User: This site mixes aromatic rings with charged side chains and exposed loop backbone, so a binder must cover greasy surface without stranding polar groups. The target is a DUF2716 domain-containing protein from Mycobacteriales, and the binder is a 65-residue minibinder.

Target sequence: MMRRTMDFGGPLPAGWEFLTTDESTSAWTLFEKRFGELRPGLRPADWPAVIEPEPSVTFDLTVPRESAAAWAAQFDAVNAEALRCFVSQFDDPGWIVLDWQHPGYRFDAVTHATTFDTEWRVPIHPNGDYNTFARPDFSEGTFGHPWEQTLCVFGPRLVATLGRTLATWLPTKRVNGIEQVDSEHWGQR

Starting binder: MRRFYFNFDLDDEELEELAEIAEKQLEENGVGFDQEYLRENFSEEDAHQILKLFFYFILYYYYYS

Predicted structure:
């Protein structure tokens, strides 16, 4: 029996269209080729639930957890920078969006960026579920992990742009799926 | 200004139940959530919905209250 999606926001905002069932199935097949099978799990030993591709950089989103305002500011900043990079780095504005346990979307990044008073139907920053934004061929994109509180940026263009920006904001947790020991973490910085 | 929509896969009764749990988490833990509590007491599926409601309430209270 299929689960029902509760809709708080009404109709889809400009720039967002549902994928058909066939398109969603195809998108999850491409996801699995890129990341392996998604294996959700609540235990840290099961994280990050995927095999992170090459090239990729994964950022730790837990650092600014002092207040709701700080979390909200990080949420906004990450979404905005990702959108800026999506628009600036790719001529074709179309993206595939996967929201685990829900139908997928086709997302037009330019329409979203240029529409006043719009909303994120699915955010790039993880919001409690596994969120993926990818080019239609899954060569480039982002993967958010809700329990680990991480954002994986993958593909050479996004790693060089979005990844470079986020590296100045957030600790780097992994590069190409390999855990990093960062000197900024030594001595409890 | 509307910034965010969150997908929930819940009927009305499930939503009320899990939302109460998420609100208690926010009241008791601030912007942190108790991962072990969620892991120990709920199915994986329900735990994800509670976590999503938790973050939804953070944004709601910040932007709409």
């Amino acid at each position: 029996m299929m689960r029902r999606t509760m809709d708080f926001g009404g109709p889809l905002p400009a720039g967002w269209e549902f994928l058909t069932t066939d398109e969603s199935t195809s998108a999850w097949t491409l996801f699995e080729k890129r990341f392996g099978e998604l294996r959700p799990g609540l235990r840290p030993a099961d994280w990050p639930a995927v095999i992170e591709p090459e090239p990729s950089v994964t950022f730790d989103l837990t650092v600014p957890r002092e207040s709701a305002a700080a979390w909200a500011a990080q949420f906004d900043a990450v979404n905005a920078e990702a959108l800026r990079c999506f628009v600036s780095q790719f001529d074709d504005p179309g993206w595939i969006v996967l929201d685990w346990q829900h139908p997928g979307y086709r997302f037009d990044a330019v329409t979203h960026a240029t529409t006043f008073d719009t909303e994120w139907r699915v955010p790039i920053h993880p919001n409690g579920d596994y969120n993926t934004f990818a080019r239609p061929d899954f060569s480039e994109g982002t993967f958010g992990h809700p329990w680990e509180q991480t954002l994986c940026v993958f593909g050479p263009r996004l790693v060089a742009t979005l990844g470079r920006t986020l590296a100045t904001w957030l600790p780097t947790k992994r590069v190409n799926g390999i855990e990093q020991v960062d000197s900024e973490h030594w001595g409890q910085r | 200004m509307r910034r965010f929509y969150f997908n929930f896969d819940l009927d009305d009764e499930e939503l009320e139940e899990l939302a109460e749990i998420a609100e208690k988490q926010l009241e008791e833990n601030g912007v942190g959530f108790d991962q072990e509590y969620l892991r120990e007491n709920f199915s994986e599926e329900d735990a994800h919905q509670i976590l999503k409601l938790f973050f939804y309430f953070i944004l709601y209270y910040y932007y709409y209250s």

Reply: All structures and outcomes here are computed predictions, untested by experiment. Each design is compared with the incumbent, the best binder so far.

User: Binder Lys52, in helix 3, forms a salt bridge with target Asp129, hydrogen-bonds to His102 and touches Asn127 and Gly128. Would Lys52→Tyr hurt binding?

Reply: Yes, it's predicted to hurt. Tyrosine keeps only the Asn127 contact, and a neutral ring probably cannot replace the charge pairing. Lysine stays.

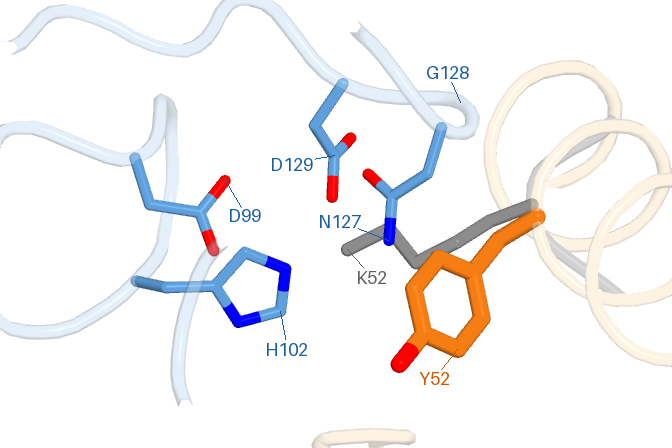
Lys52→Tyr near target His102, Asn127 and Asp129, with the old side chain gray, the new one orange and target residues blue. Each close-up shows one of several predicted models, with close polar atoms joined by dashes; the description keeps to bonds found in a majority of the models.

User: Phe4, in the binder's opening loop, only grazes target Glu119 and Trp120. Is the Phe4→Tyr design a stronger binder than the incumbent?

Reply: Yes, it is predicted to be stronger, and it becomes the incumbent. The ring settles against target Phe75 and Trp120, and tyrosine hydrogen-bonds to Asp76. The added hydroxyl likely anchors a loosely placed ring.

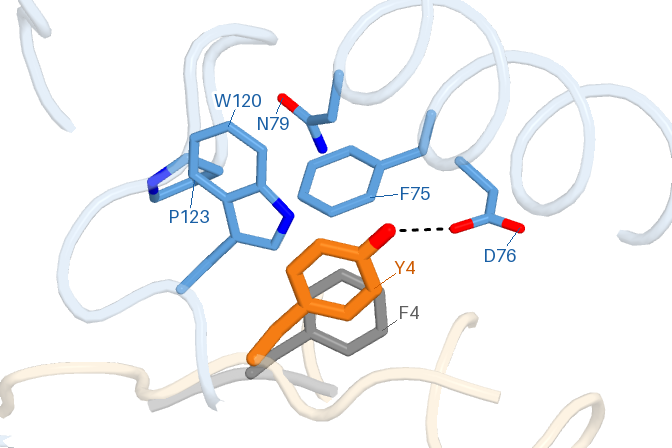
Phe4→Tyr beside target Phe75, Asp76 and Trp120.

User: Binder Asn7, in the same loop, touches and hydrogen-bonds to target His102. Does Asn7→Gln leave binding unchanged?

Reply: Yes, essentially unchanged in the prediction. The longer amide still touches His102 but loses the hydrogen bond, which may therefore contribute little. Asparagine stays.

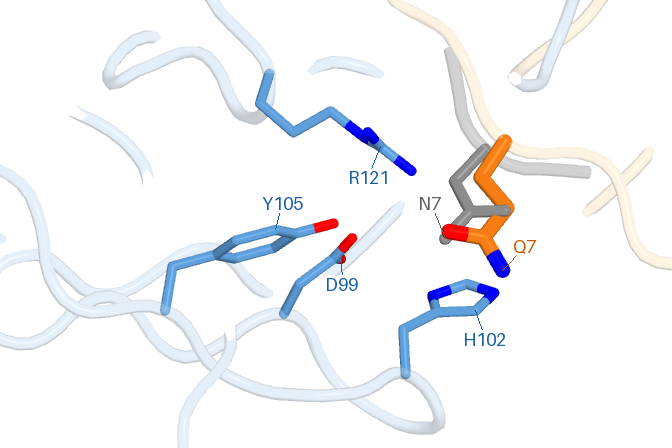
Asn7→Gln near target His102 and Tyr105.

User: Binder Tyr5 lies against target Thr5, Glu119 and Arg121, with a backbone hydrogen bond to Trp120. Does Tyr5→Arg compromise recognition?

Reply: No, predicted recognition is about the same, and tyrosine stays. Arginine keeps the backbone bond, forms a salt bridge with Glu119 and hydrogen-bonds to the target backbone at Gly9 and Pro11. Repulsion from nearby Arg121 may offset those gains.

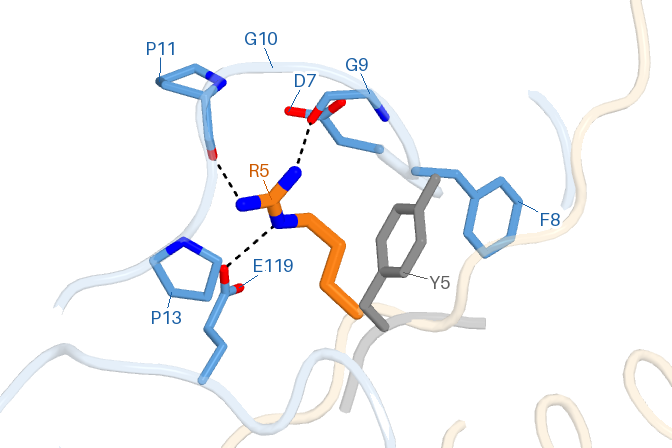
Tyr5→Arg with target Gly9, Pro11 and Glu119.

User: The binder's loop residue Phe8 rests on target Arg4 and Met6. After Phe8→Asn, does the binder attach better?

Reply: No, it is predicted to attach less well. Asparagine merely brushes the target's own Phe8 and His102. A small polar group probably cannot cover the surface the ring did, so phenylalanine stays.

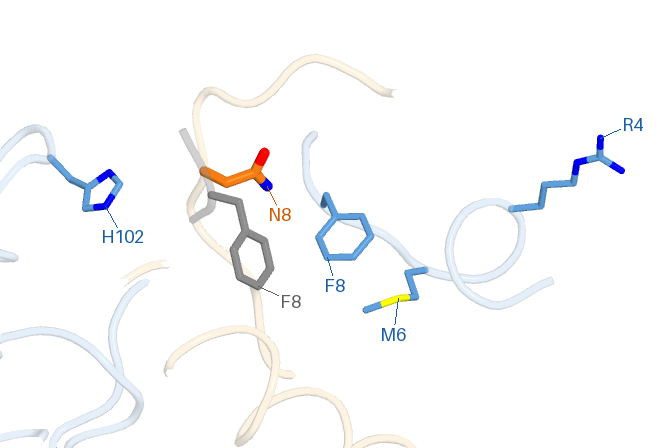
Phe8→Asn near target Arg4, Met6, Phe8 and His102.

User: Binder Met1 has no steady target contact. Does Met1→Lys cost us anything?

Reply: No, predicted binding holds. Lysine only skims target Ala113, Thr115 and Thr118, apparently too lightly to matter. The incumbent stands.

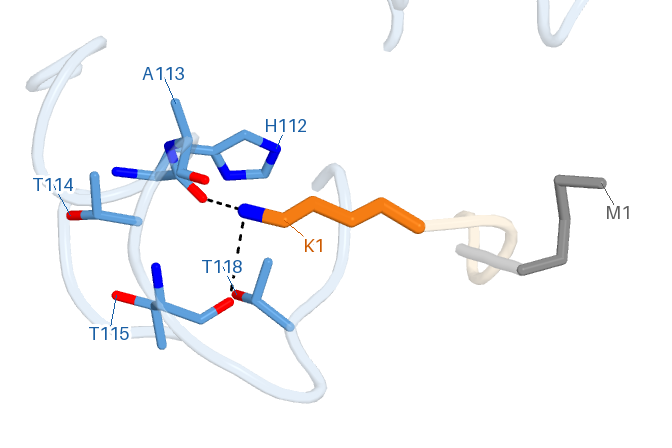
Met1→Lys near target Ala113, Thr115 and Thr118, with the old binder overlaid on the new pose.

User: Leu59, in the binder's helix 3, nestles against target Trp71, Ala72 and Phe75. Would Leu59→Glu hurt binding?

Reply: Yes, the prediction is weaker binding. Of those contacts glutamate keeps only Trp71, and it sits near the like charge of Asp76. Lost hydrophobic contact and repulsion probably both count against it, and leucine stays.

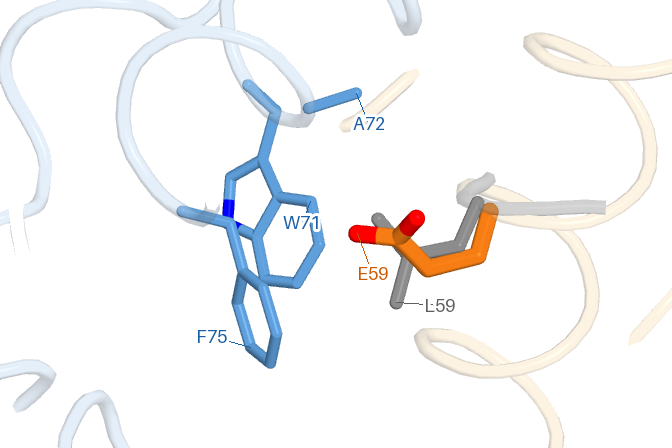
Leu59→Glu facing target Trp71, Ala72 and Phe75.

User: The binder's loop residue Phe6 leans on target Asn127. Is the Phe6→Trp design stronger than the incumbent?

Reply: No, it is predicted to be weaker and is dropped. Tryptophan still touches Asn127, while binder Leu15 and Phe57 lose contact with target Met2. The larger ring may shift its surroundings, but the contacts give no clear cause.

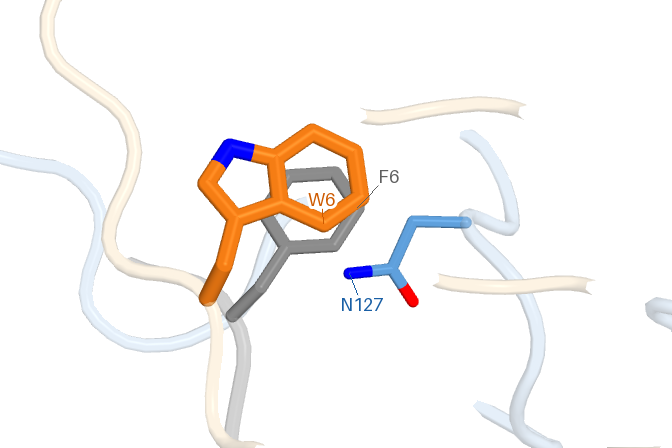
Phe6→Trp beside target Asn127.

User: Arg39, in the binder's helix 2, touches target Leu42 and Arg43 and hydrogen-bonds to the Leu42 backbone. Does Arg39→Asn leave binding unchanged?

Reply: Yes, the computed result is about level, so arginine stays. Asparagine retains only a contact with Leu42, but binder Gln35 switches its hydrogen bond from the Trp147 backbone to that of Leu42, perhaps compensating.

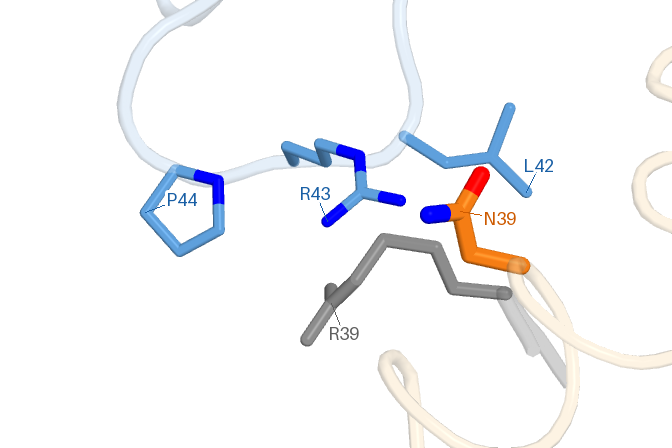
Arg39→Asn near target Leu42, Arg43 and Pro44.

User: Glu14, in the binder's helix 1, makes no lasting contact with the target. Does Glu14→Arg compromise recognition?

Reply: No, predicted recognition improves, and this design, carrying Tyr4 and Arg14, becomes the incumbent. Arginine makes no lasting contact either, so the contacts do not explain the gain. A better charge balance in this acidic helix is one possibility.

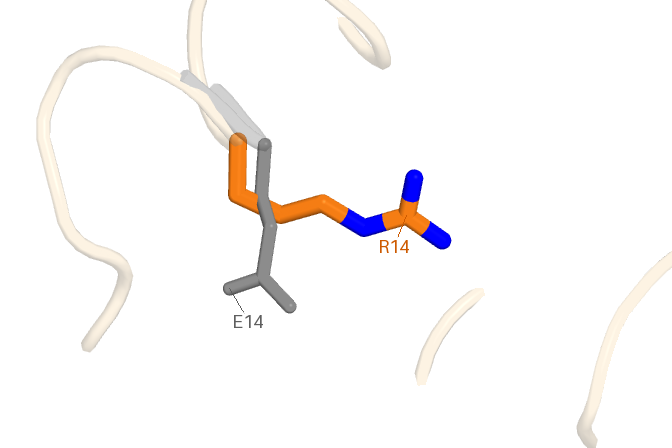
Glu14→Arg, with no target residue close enough to be drawn.

User: Binder Leu26, also in helix 1, has no steady partner on the target. After Leu26→Phe, does the binder attach better?

Reply: No, it is expected to attach less well. The ring just grazes target Ala68, while binder Tyr62 moves from Ala72 to Ala68 and Tyr63 loses its hydrogen bond to Asp76. The added bulk may nudge helix 3, so leucine stays.

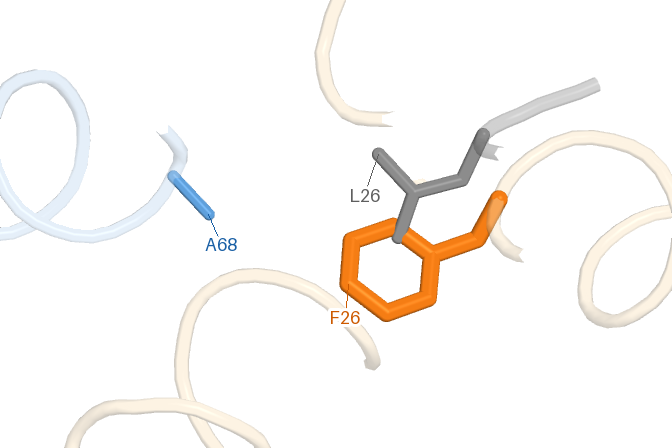
Leu26→Phe near target Ala68.

User: The binder's loop residue Val31 touches target Val63, Arg65, Ala68 and Trp71, and makes a backbone hydrogen bond with Arg65. Does Val31→Pro cost us anything?

Reply: Yes, predicted binding drops, and valine stays. Proline touches Arg65, Ser67 and Ala68 but loses Val63, Trp71 and the hydrogen bond. Its rigid ring and missing backbone NH probably suit this loop pairing poorly.

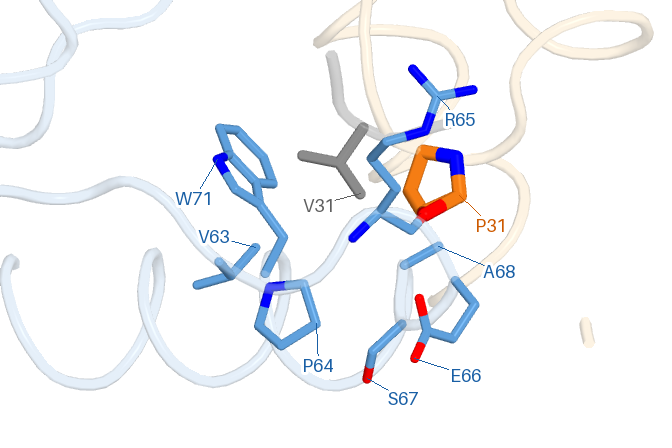
Val31→Pro among target Val63, Arg65, Ser67, Ala68 and Trp71.

User: Leu51, in the binder's helix 3, sits against target Gly128, Pro146 and Trp147. Would Leu51→Phe hurt binding?

Reply: Yes, it's predicted to hurt badly. Phenylalanine keeps Pro146 and Trp147 but loses Gly128, and binder Phe33 comes away from Trp147. The ring likely fits this space poorly and disturbs its neighbor. Leucine stays.

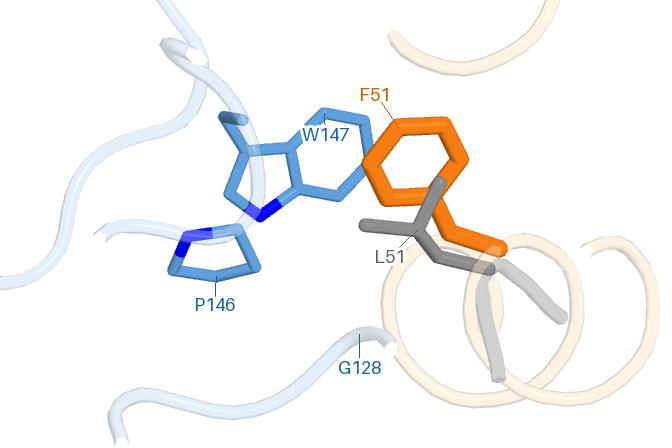
Leu51→Phe with target Gly128, Pro146 and Trp147.

User: Gln35, in the binder's helix 2, touches target Pro44 and Trp147. Is the Gln35→Asn design stronger than the incumbent?

Reply: No, it is predicted to be weaker. Asparagine touches only Trp147, and binder Val31 loses contact with Trp71. The shorter side chain probably cannot span the gap to Pro44, so glutamine stays.

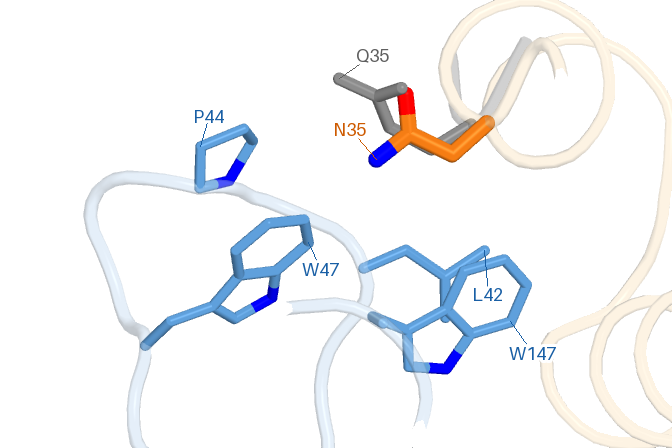
Gln35→Asn near target Pro44 and Trp147.

User: Back at binder Leu51, against target Gly128, Pro146 and Trp147, does Leu51→Val leave binding unchanged?

Reply: No, predicted binding goes down. Valine reaches only Trp147, and binder Phe55 loses contact with Gln149. Since both larger and smaller residues fare worse, this spot seems to favor leucine's shape, and leucine stays.

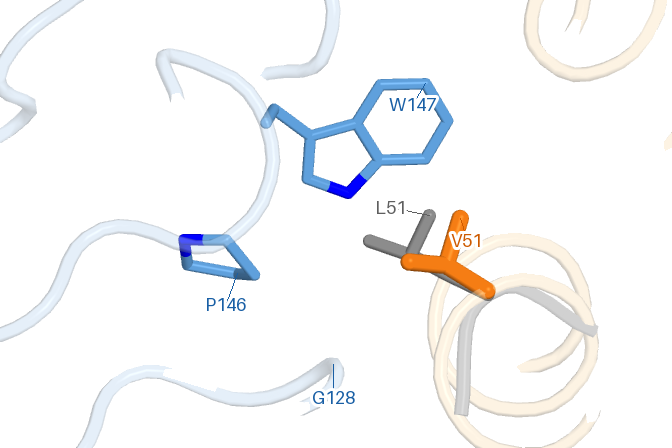
Leu51→Val with target Gly128, Pro146 and Trp147.

User: Which design is best overall?

Reply: Phe4→Tyr + Glu14→Arg, which is predicted to bind far better than the start, with a confidently modelled interface.

Final binder: MRRYYFNFDLDDERLEELAEIAEKQLEENGVGFDQEYLRENFSEEDAHQILKLFFYFILYYYYYS

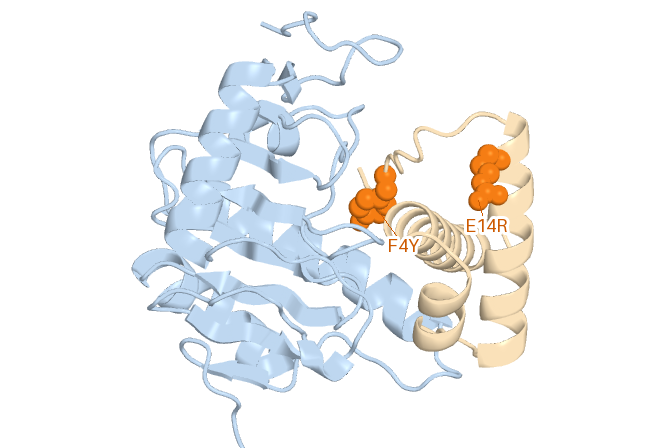
The final complex, with the target pale blue, the binder pale orange and the side chains that differ from the start as orange spheres.

User: What does this target want from a binder?

Reply: The predictions favor a closely fitted helix 3: Leu51 against target Pro146 and Trp147, hydrophobic Leu59 against Trp71 and Phe75, and positive Lys52 paired with Asp129. Binder His48, Phe55 and Tyr63 also make contacts, though no mutation tests them.

Around that helix, they favor binder Tyr4 hydrogen-bonding to target Asp76, phenylalanine at positions 6 and 8, Val31 pairing with the Arg65 backbone, and glutamine's reach at 35. Arg14 is favored for unclear reasons, while positions 1, 5, 7 and 39 tolerate the substitutions tried.

They argue against extra bulk at binder positions 6, 26 and 51, shorter side chains at 35 and 51, a small polar residue at 8, proline at 31, an acid at 59 and trading the charge at 52 for a ring.